User: The site on DNA polymerase III subunit chi from Marinagarivorans mixes greasy side chains with charged and amide groups. How can a minibinder cover the first without stranding the others?

The target is MARIDFYVLQSNSSDARQDFAVKLSQKALHHQLSILIWLDDHNAASTLDTKLWKNQPESYLPHALVPSPEPAPPILLAVNQDQPNYRQLVINLHPQPHPNYDEFQRIAEIVIQTPEVLEQTRANYKHYKAQGHEIFMHNL

The starting binder is MSEYEATVTLDSGEEVTVVIEIEPAEKDDDIGMYRVSYEVVGMDPKKFGKKTNFDFIEDVEDDDEAHRQIVEIVKRRVKRKLDQ

Backbone model:
């Protein structure tokens, strides 16, 4: 059983969605978790890669695109391509759940106020609920 | 559509009144999606204009409970924004 957290933002901005993913990655890395960020779009992955490279004052966010280099960094960006040995936290920025989401310890869904993401993430919620996962809702 | 009034006390001690409109957008046994609109009475729209967003509320068997949760969520948002 995975723990699933939904973070419902007030923003309708893809930029805000990715900024929140960076915040979650920082928090997860502080707790020494490996992180897989699941995406469906290479342009979105490139934008997120840039955000992770930004020299924020307090954190270094080692990351790479799948397939992972050696040695593997704690954060991987996966565009429709799985990395089977990353199974602690998945941050879902993809329309659908990771195909092996039930193998993860934790799943984070980030919701923004666009019709598409609202519909997609509500559908993902129903799917997770039907599988009996523990779900926590955070309306921010 | 249901309407509510709520009082928010800011860190300064100032109290503001928030008017909240709640409308179910999609509801089933597992999760409700509610369209939530709110504004602060007498507030300059340039400082705090009318907001509209969707909130997800689990365990939606009781609309009264869902509305109570939404009112508290809105109060926190207003406080957070105005205390900035």
């Amino acid at each position: 059983m995975a723990r699933i957290d939904f973070y419902v933002l007030q923003s309708n901005s893809s930029d805000a969605r990715q900024d929140f993913a960076v915040k979650l990655s920082q928090k997860a890395l502080h707790h020494q978790l490996s992180i897989l960020i699941w995406l469906d779009d290479h342009n979105a992955a490139s934008t997120l890669d840039t955000k992770l490279w930004k020299n924020q004052p307090e954190s270094y966010l080692p990351h790479a695109l799948v397939p992972s280099p050696e040695p593997a960094p704690p954060i991987l960006l996966a565009v429709n391509q799985d990395q089977p040995n990353y199974r602690q936290l998945v941050i879902n920025l993809h329309p659908q759940p990771h195909p092996n989401y039930d193998e993860f310890q934790r799943i984070a869904e980030i919701v923004i106020q666009t019709p598409e993401v609202l519909e997609q993430t509500r559908a993902n919620y129903k799917h997770y609920k039907a599988q009996g996962h523990e779900i926590f809702m955070h309306n921010l | 559509m249901s309407e509510y009034e709520a009082t928010v006390t800011l860190d300064s001690g100032e109290e503001v009144t928030v008017v909240i409109e709640i409308e179910p957008a999609e509801k089933d046994d597992d999760i409700g999606m509610y369209r939530v609109s709110y504004e602060v009475v007498g507030m300059d729209p340039k400082k705090f204009g009318k907001k509209t967003n969707f909130d997800f509320i689990e365990d939606v068997e009781d609309d009264d409970e869902a509305h109570r949760q939404i009112v508290e969520i809105v109060k926190r948002r207003v406080k957070r924004k105005l205390d900035q």

Reply: It must balance burial against hydrogen bonding. All structures and outcomes here are computed rather than measured. Each variant is compared with the baseline, the best design so far.

User: Binder F56, on a strand, packs against target V8, V111, L118, R122 and M137, and its backbone hydrogen-bonds to N139. What does F56Q do?

Reply: It is computed to be strongly unfavorable, with no reliable pose. A polar amide probably suits this largely greasy patch poorly.

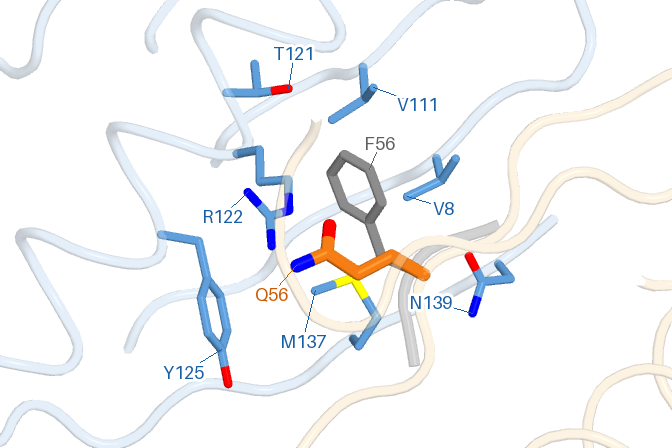
F56Q overlaid on the baseline pose near target V8, V111 and M137, with the old side chain gray, the new orange and target residues blue. Only one of the repeated predictions is pictured each time, with dashes for its possible hydrogen bonds; a bond that most other predictions lack is treated as absent in the text.

User: Binder F54 touches target L118 and makes a backbone hydrogen bond to Q113, while binder I57 grazes N139. What about F54L with I57M?

Reply: The pair is computed to be very unfavorable, leaving the placement uncertain. Neither replacement can be blamed separately.

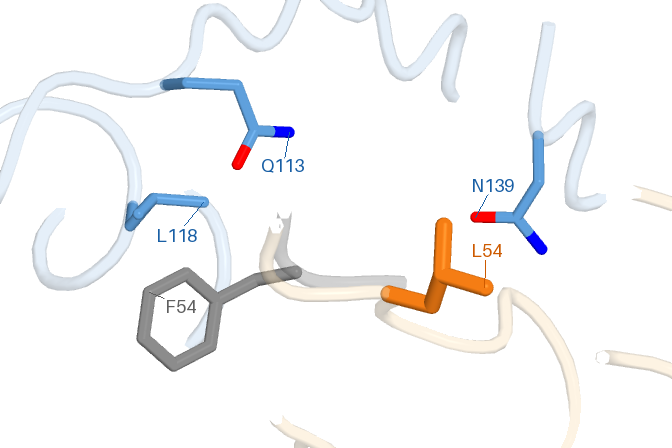
F54L overlaid on the baseline pose near target Q113 and L118.

User: And F54V with F56Q, changing both rings that touch target L118?

Reply: Again the result is computed to be strongly unfavorable, without a dependable pose. F56Q does that alone, so valine's effect is hidden.

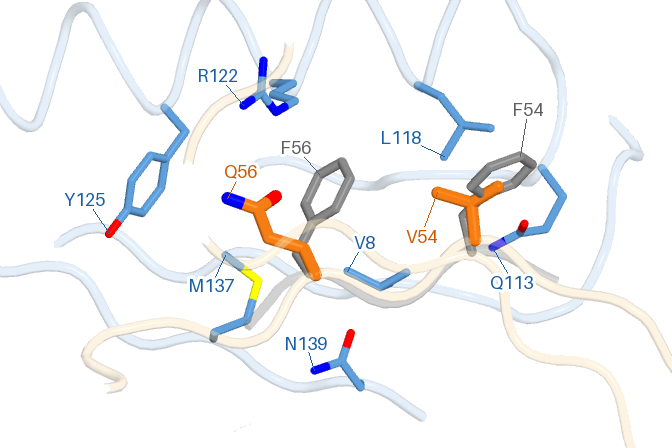
F54V and F56Q overlaid on the baseline pose near target Q113, L118 and M137.

User: What does F56Y do against target V8, V111 and M137?

Reply: Even this is computed to be highly unfavorable, and no clear pose emerges. The added hydroxyl may lack room or a partner.

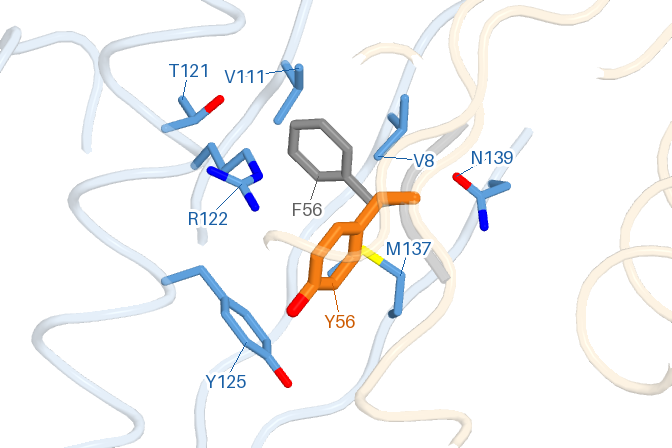
F56Y overlaid on the baseline pose near target V8, V111 and M137.

User: Binder R77, on the helix, touches target Q10 and L140 and hydrogen-bonds to the L140 backbone. What if R77L accompanies F56L?

Reply: Together they are computed to be very unfavorable, with no trustworthy pose. Leucine lacks both the ring and a hydrogen-bonding side chain, and either loss could matter.

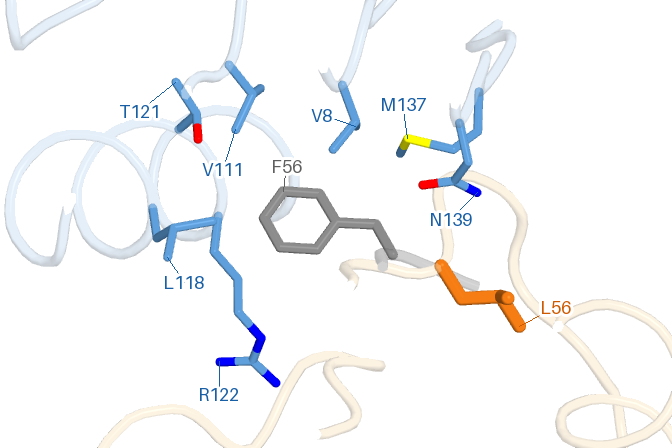
F56L overlaid on the baseline pose near target V8, L118 and M137.

User: Binder R80 only brushes target Q10 and L140. How does R80L fare?

Reply: It is computed to be strongly unfavorable, and the pose becomes unreliable. Such faint contacts don't explain that.

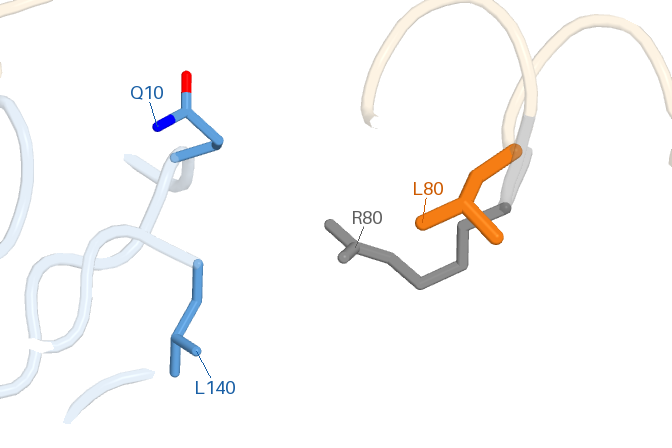
R80L near target Q10 and L140.

User: Binder D55 rests against target N139. What about D55T?

Reply: The effect is computed to be neutral, so the baseline stays. Threonine keeps that contact, and binder N53 now touches target Q10. The acid's charge seems dispensable.

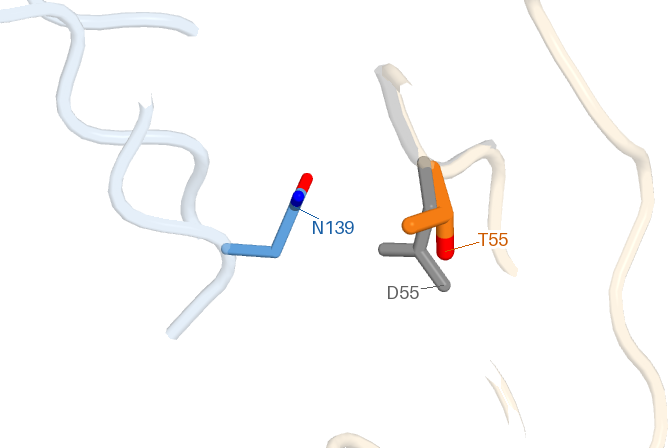
D55T beside target N139.

User: And R80K, at the fringe of target Q10 and L140?

Reply: That is computed to be unfavorable, less severely than leucine, though the pose is still uncertain. Charge may help without fully replacing arginine's guanidinium group.

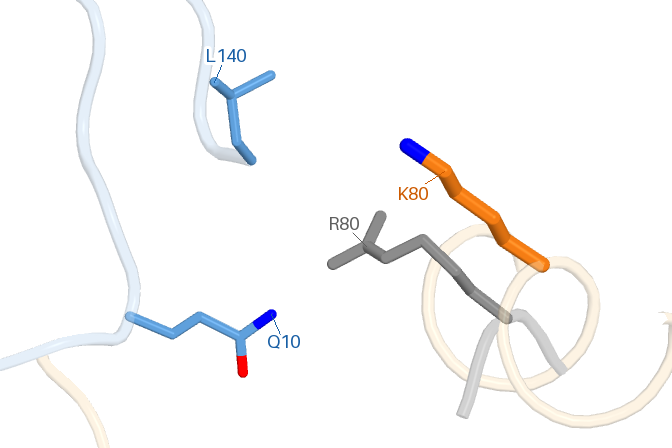
R80K near target Q10 and L140.

User: Binder E58 hydrogen-bonds to target Y125 and packs against it and M137. What does E58M do?

Reply: This replacement is computed to be favorable and enters the baseline. Methionine touches target Y125, M137 and now I135, while binder F56 loses contact with V111. A flexible nonpolar chain probably suits this hydrophobic patch better than a carboxylate, even without the hydrogen bond.

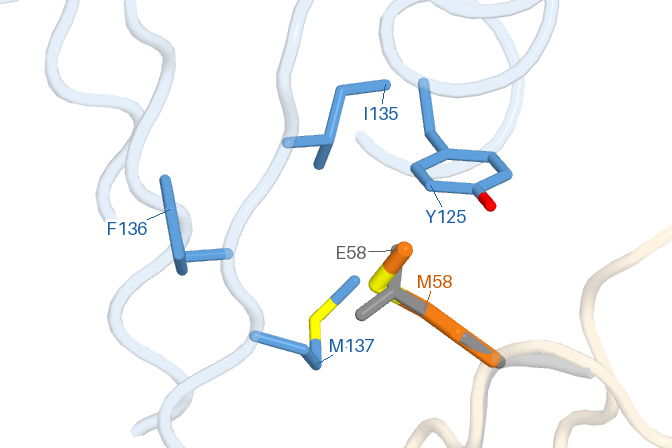
E58M among target Y125, I135, F136 and M137.

User: Binder R77 still touches target Q10 and bonds to the L140 backbone. What about R77Q?

Reply: On this baseline it is computed to be strongly unfavorable, with no convincing pose. Glutamine can donate hydrogen bonds too, so the cause is unclear.

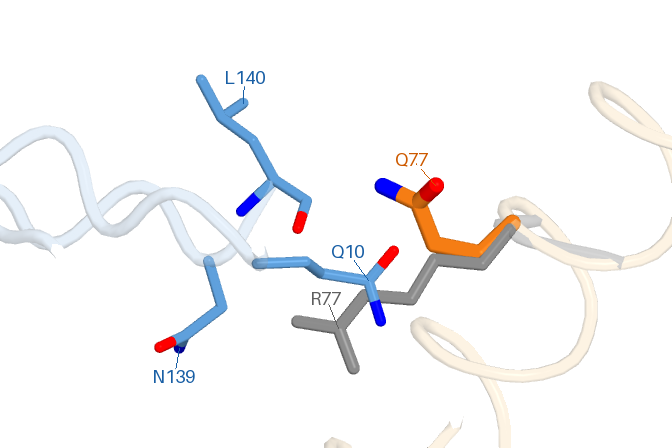
R77Q overlaid on the baseline pose near target Q10, N139 and L140.

User: Binder I31 lies against target Y125. How does I31W fare?

Reply: Tryptophan is computed to be very unfavorable, leaving the placement in doubt. Its bulky ring system may not fit there.

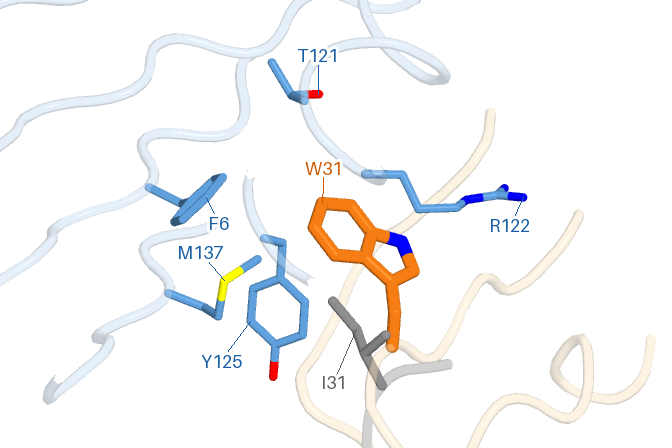
I31W near target R122, Y125 and M137.

User: What if I31W is joined by F54N, where the ring meets target L118?

Reply: The combination is computed to be highly unfavorable, again lacking a reliable pose. I31W suffices for that, so little is learned about asparagine.

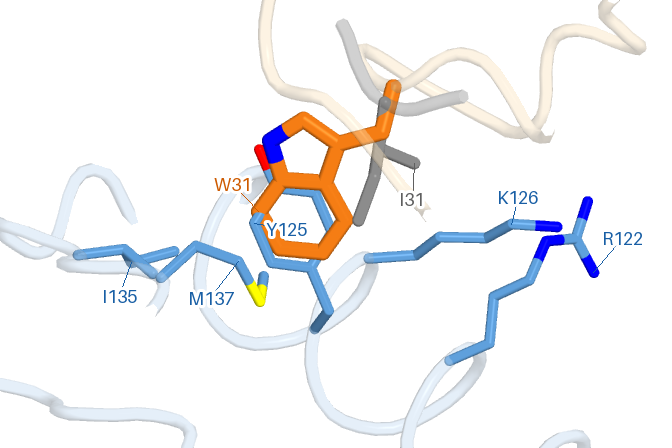
I31W overlaid on the baseline pose near target R122, Y125 and K126.

User: And R77F, at the contact with target Q10 and L140?

Reply: It is computed to be strongly unfavorable, with no settled pose. Phenylalanine's side chain cannot hydrogen-bond to the target backbone, which may contribute.

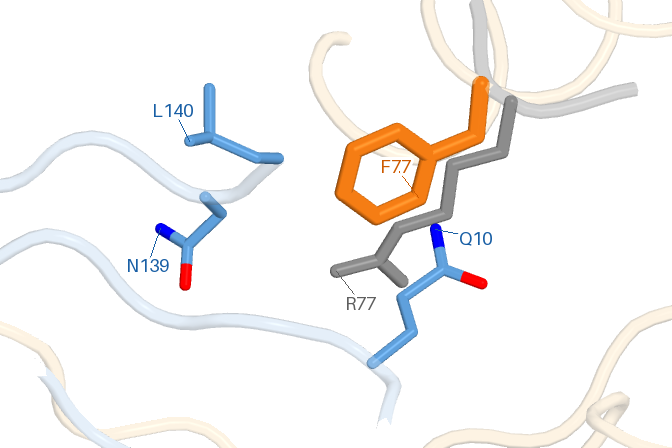
R77F near target Q10, N139 and L140.

User: What about F54N with R77Q, changing residues that touch target L118 and Q10, respectively?

Reply: This pair is computed to be very unfavorable, and its pose is doubtful. R77Q behaves likewise alone, so asparagine's role stays unresolved.

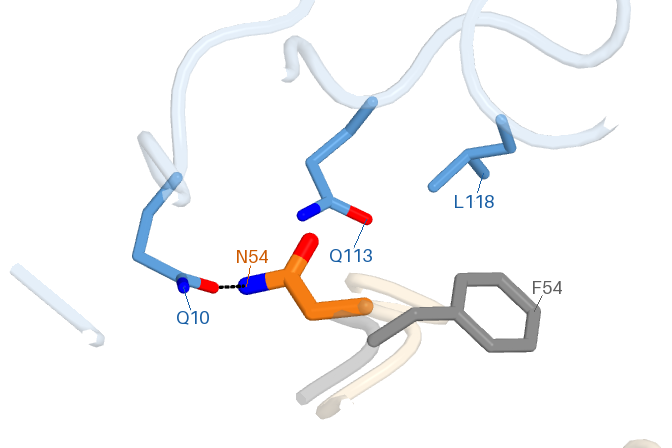
F54N near target Q10, Q113 and L118.

User: And D55I with R77Q, where the old residues meet target N139, Q10 and L140?

Reply: The variant is computed to be strongly favorable, and both replacements join the baseline. I55 packs against target N139, while Q77 touches Q10 and L140 and keeps the bond to the L140 backbone. Binder M33, N53 and F56 gain contacts with target R122, Q10 and T121, respectively, though binder D28 loses its salt bridge to R122.

Isoleucine may steady the strand and add nonpolar packing, letting the shorter glutamine reach its partner. It evidently changes how R77Q fares, but D55I is never tested alone.

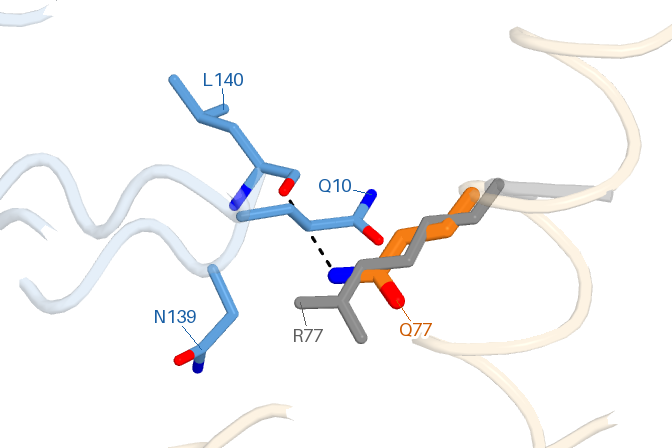
R77Q beside target Q10, N139 and L140.

User: Binder Y38 hydrogen-bonds to target Q10, and F54 still meets Q113 and L118. What do Y38S and F54M do?

Reply: Their joint effect is computed to be neutral, and neither is kept. Methionine preserves the L118 packing and the backbone bond to Q113, while serine makes no lasting contact. Binder E26 loses its salt bridge to target R122, and binder N53 its hydrogen bond to Q10. Neither ring seems essential in this setting.

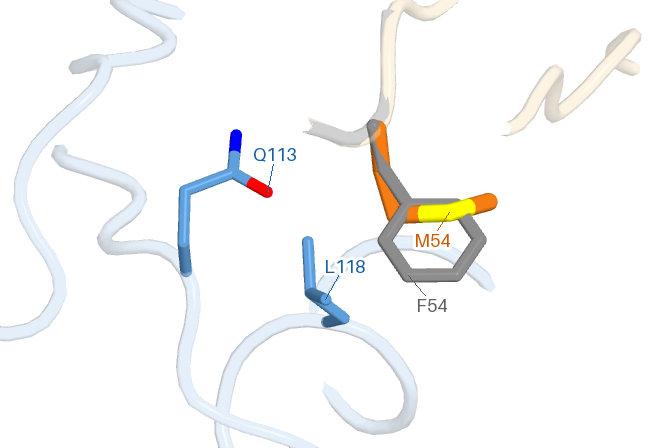
F54M beside target Q113 and L118.

User: Binder Q77 touches target Q10 and L140, bonding to the latter's backbone. What about Q77S?

Reply: Serine is computed to be unfavorable. It hydrogen-bonds to target Q10 but gives up L140, probably being too short. Binder N53 loses its bond to Q10, although binder D28 regains the salt bridge to R122.

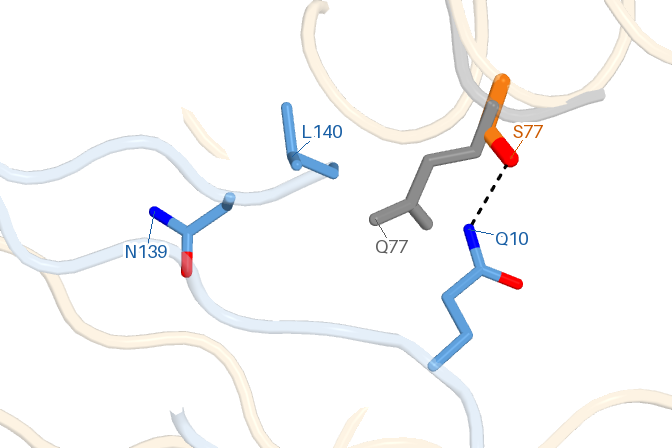
Q77S near target Q10, N139 and L140.

User: Binder I73, on the helix, packs against target N139. How does I73W fare?

Reply: It is computed to be strongly unfavorable. Tryptophan touches target Q10 and N139 and bonds to the N139 backbone, while binder I31 and Q77 also gain contacts. However, binder Y38 and N53 lose their hydrogen bonds to Q10, and N53 leaves Q113. The large ring probably disturbs that polar network.

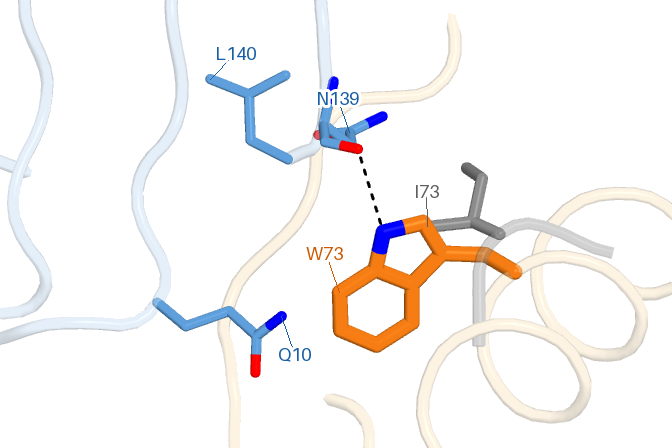
I73W beside target Q10, N139 and L140.

User: Which design is best overall?

Reply: The one carrying D55I, E58M and R77Q, computed to be far more favorable than the start, with a confidently predicted interface.

Its sequence is MSEYEATVTLDSGEEVTVVIEIEPAEKDDDIGMYRVSYEVVGMDPKKFGKKTNFIFIMDVEDDDEAHRQIVEIVKRQVKRKLDQ

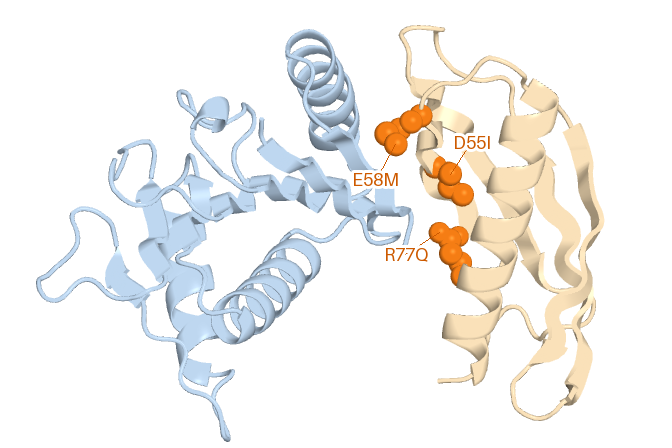
The final complex, with the target pale blue, the binder pale orange and the changed side chains as orange spheres.

User: What does this target want from a binder?

Reply: The predictions favor a strand held by backbone hydrogen bonds to target Q113 and N139. Along it, they favor binder F56 against target V8, L118, T121 and M137, methionine at 58 against Y125 and I135, and a long nonpolar side chain at 54 against L118. Isoleucine at binder position 55 is favored together with glutamine at 77, which reaches the target's L140 backbone. At the rim, binder E26 and D59 form predicted salt bridges with target R122 and K129.

On the binder, the predictions argue against polar groups at 56, tryptophan at 31 or 73, phenylalanine or serine at 77, R77Q without D55I, and replacing R80 with leucine or lysine.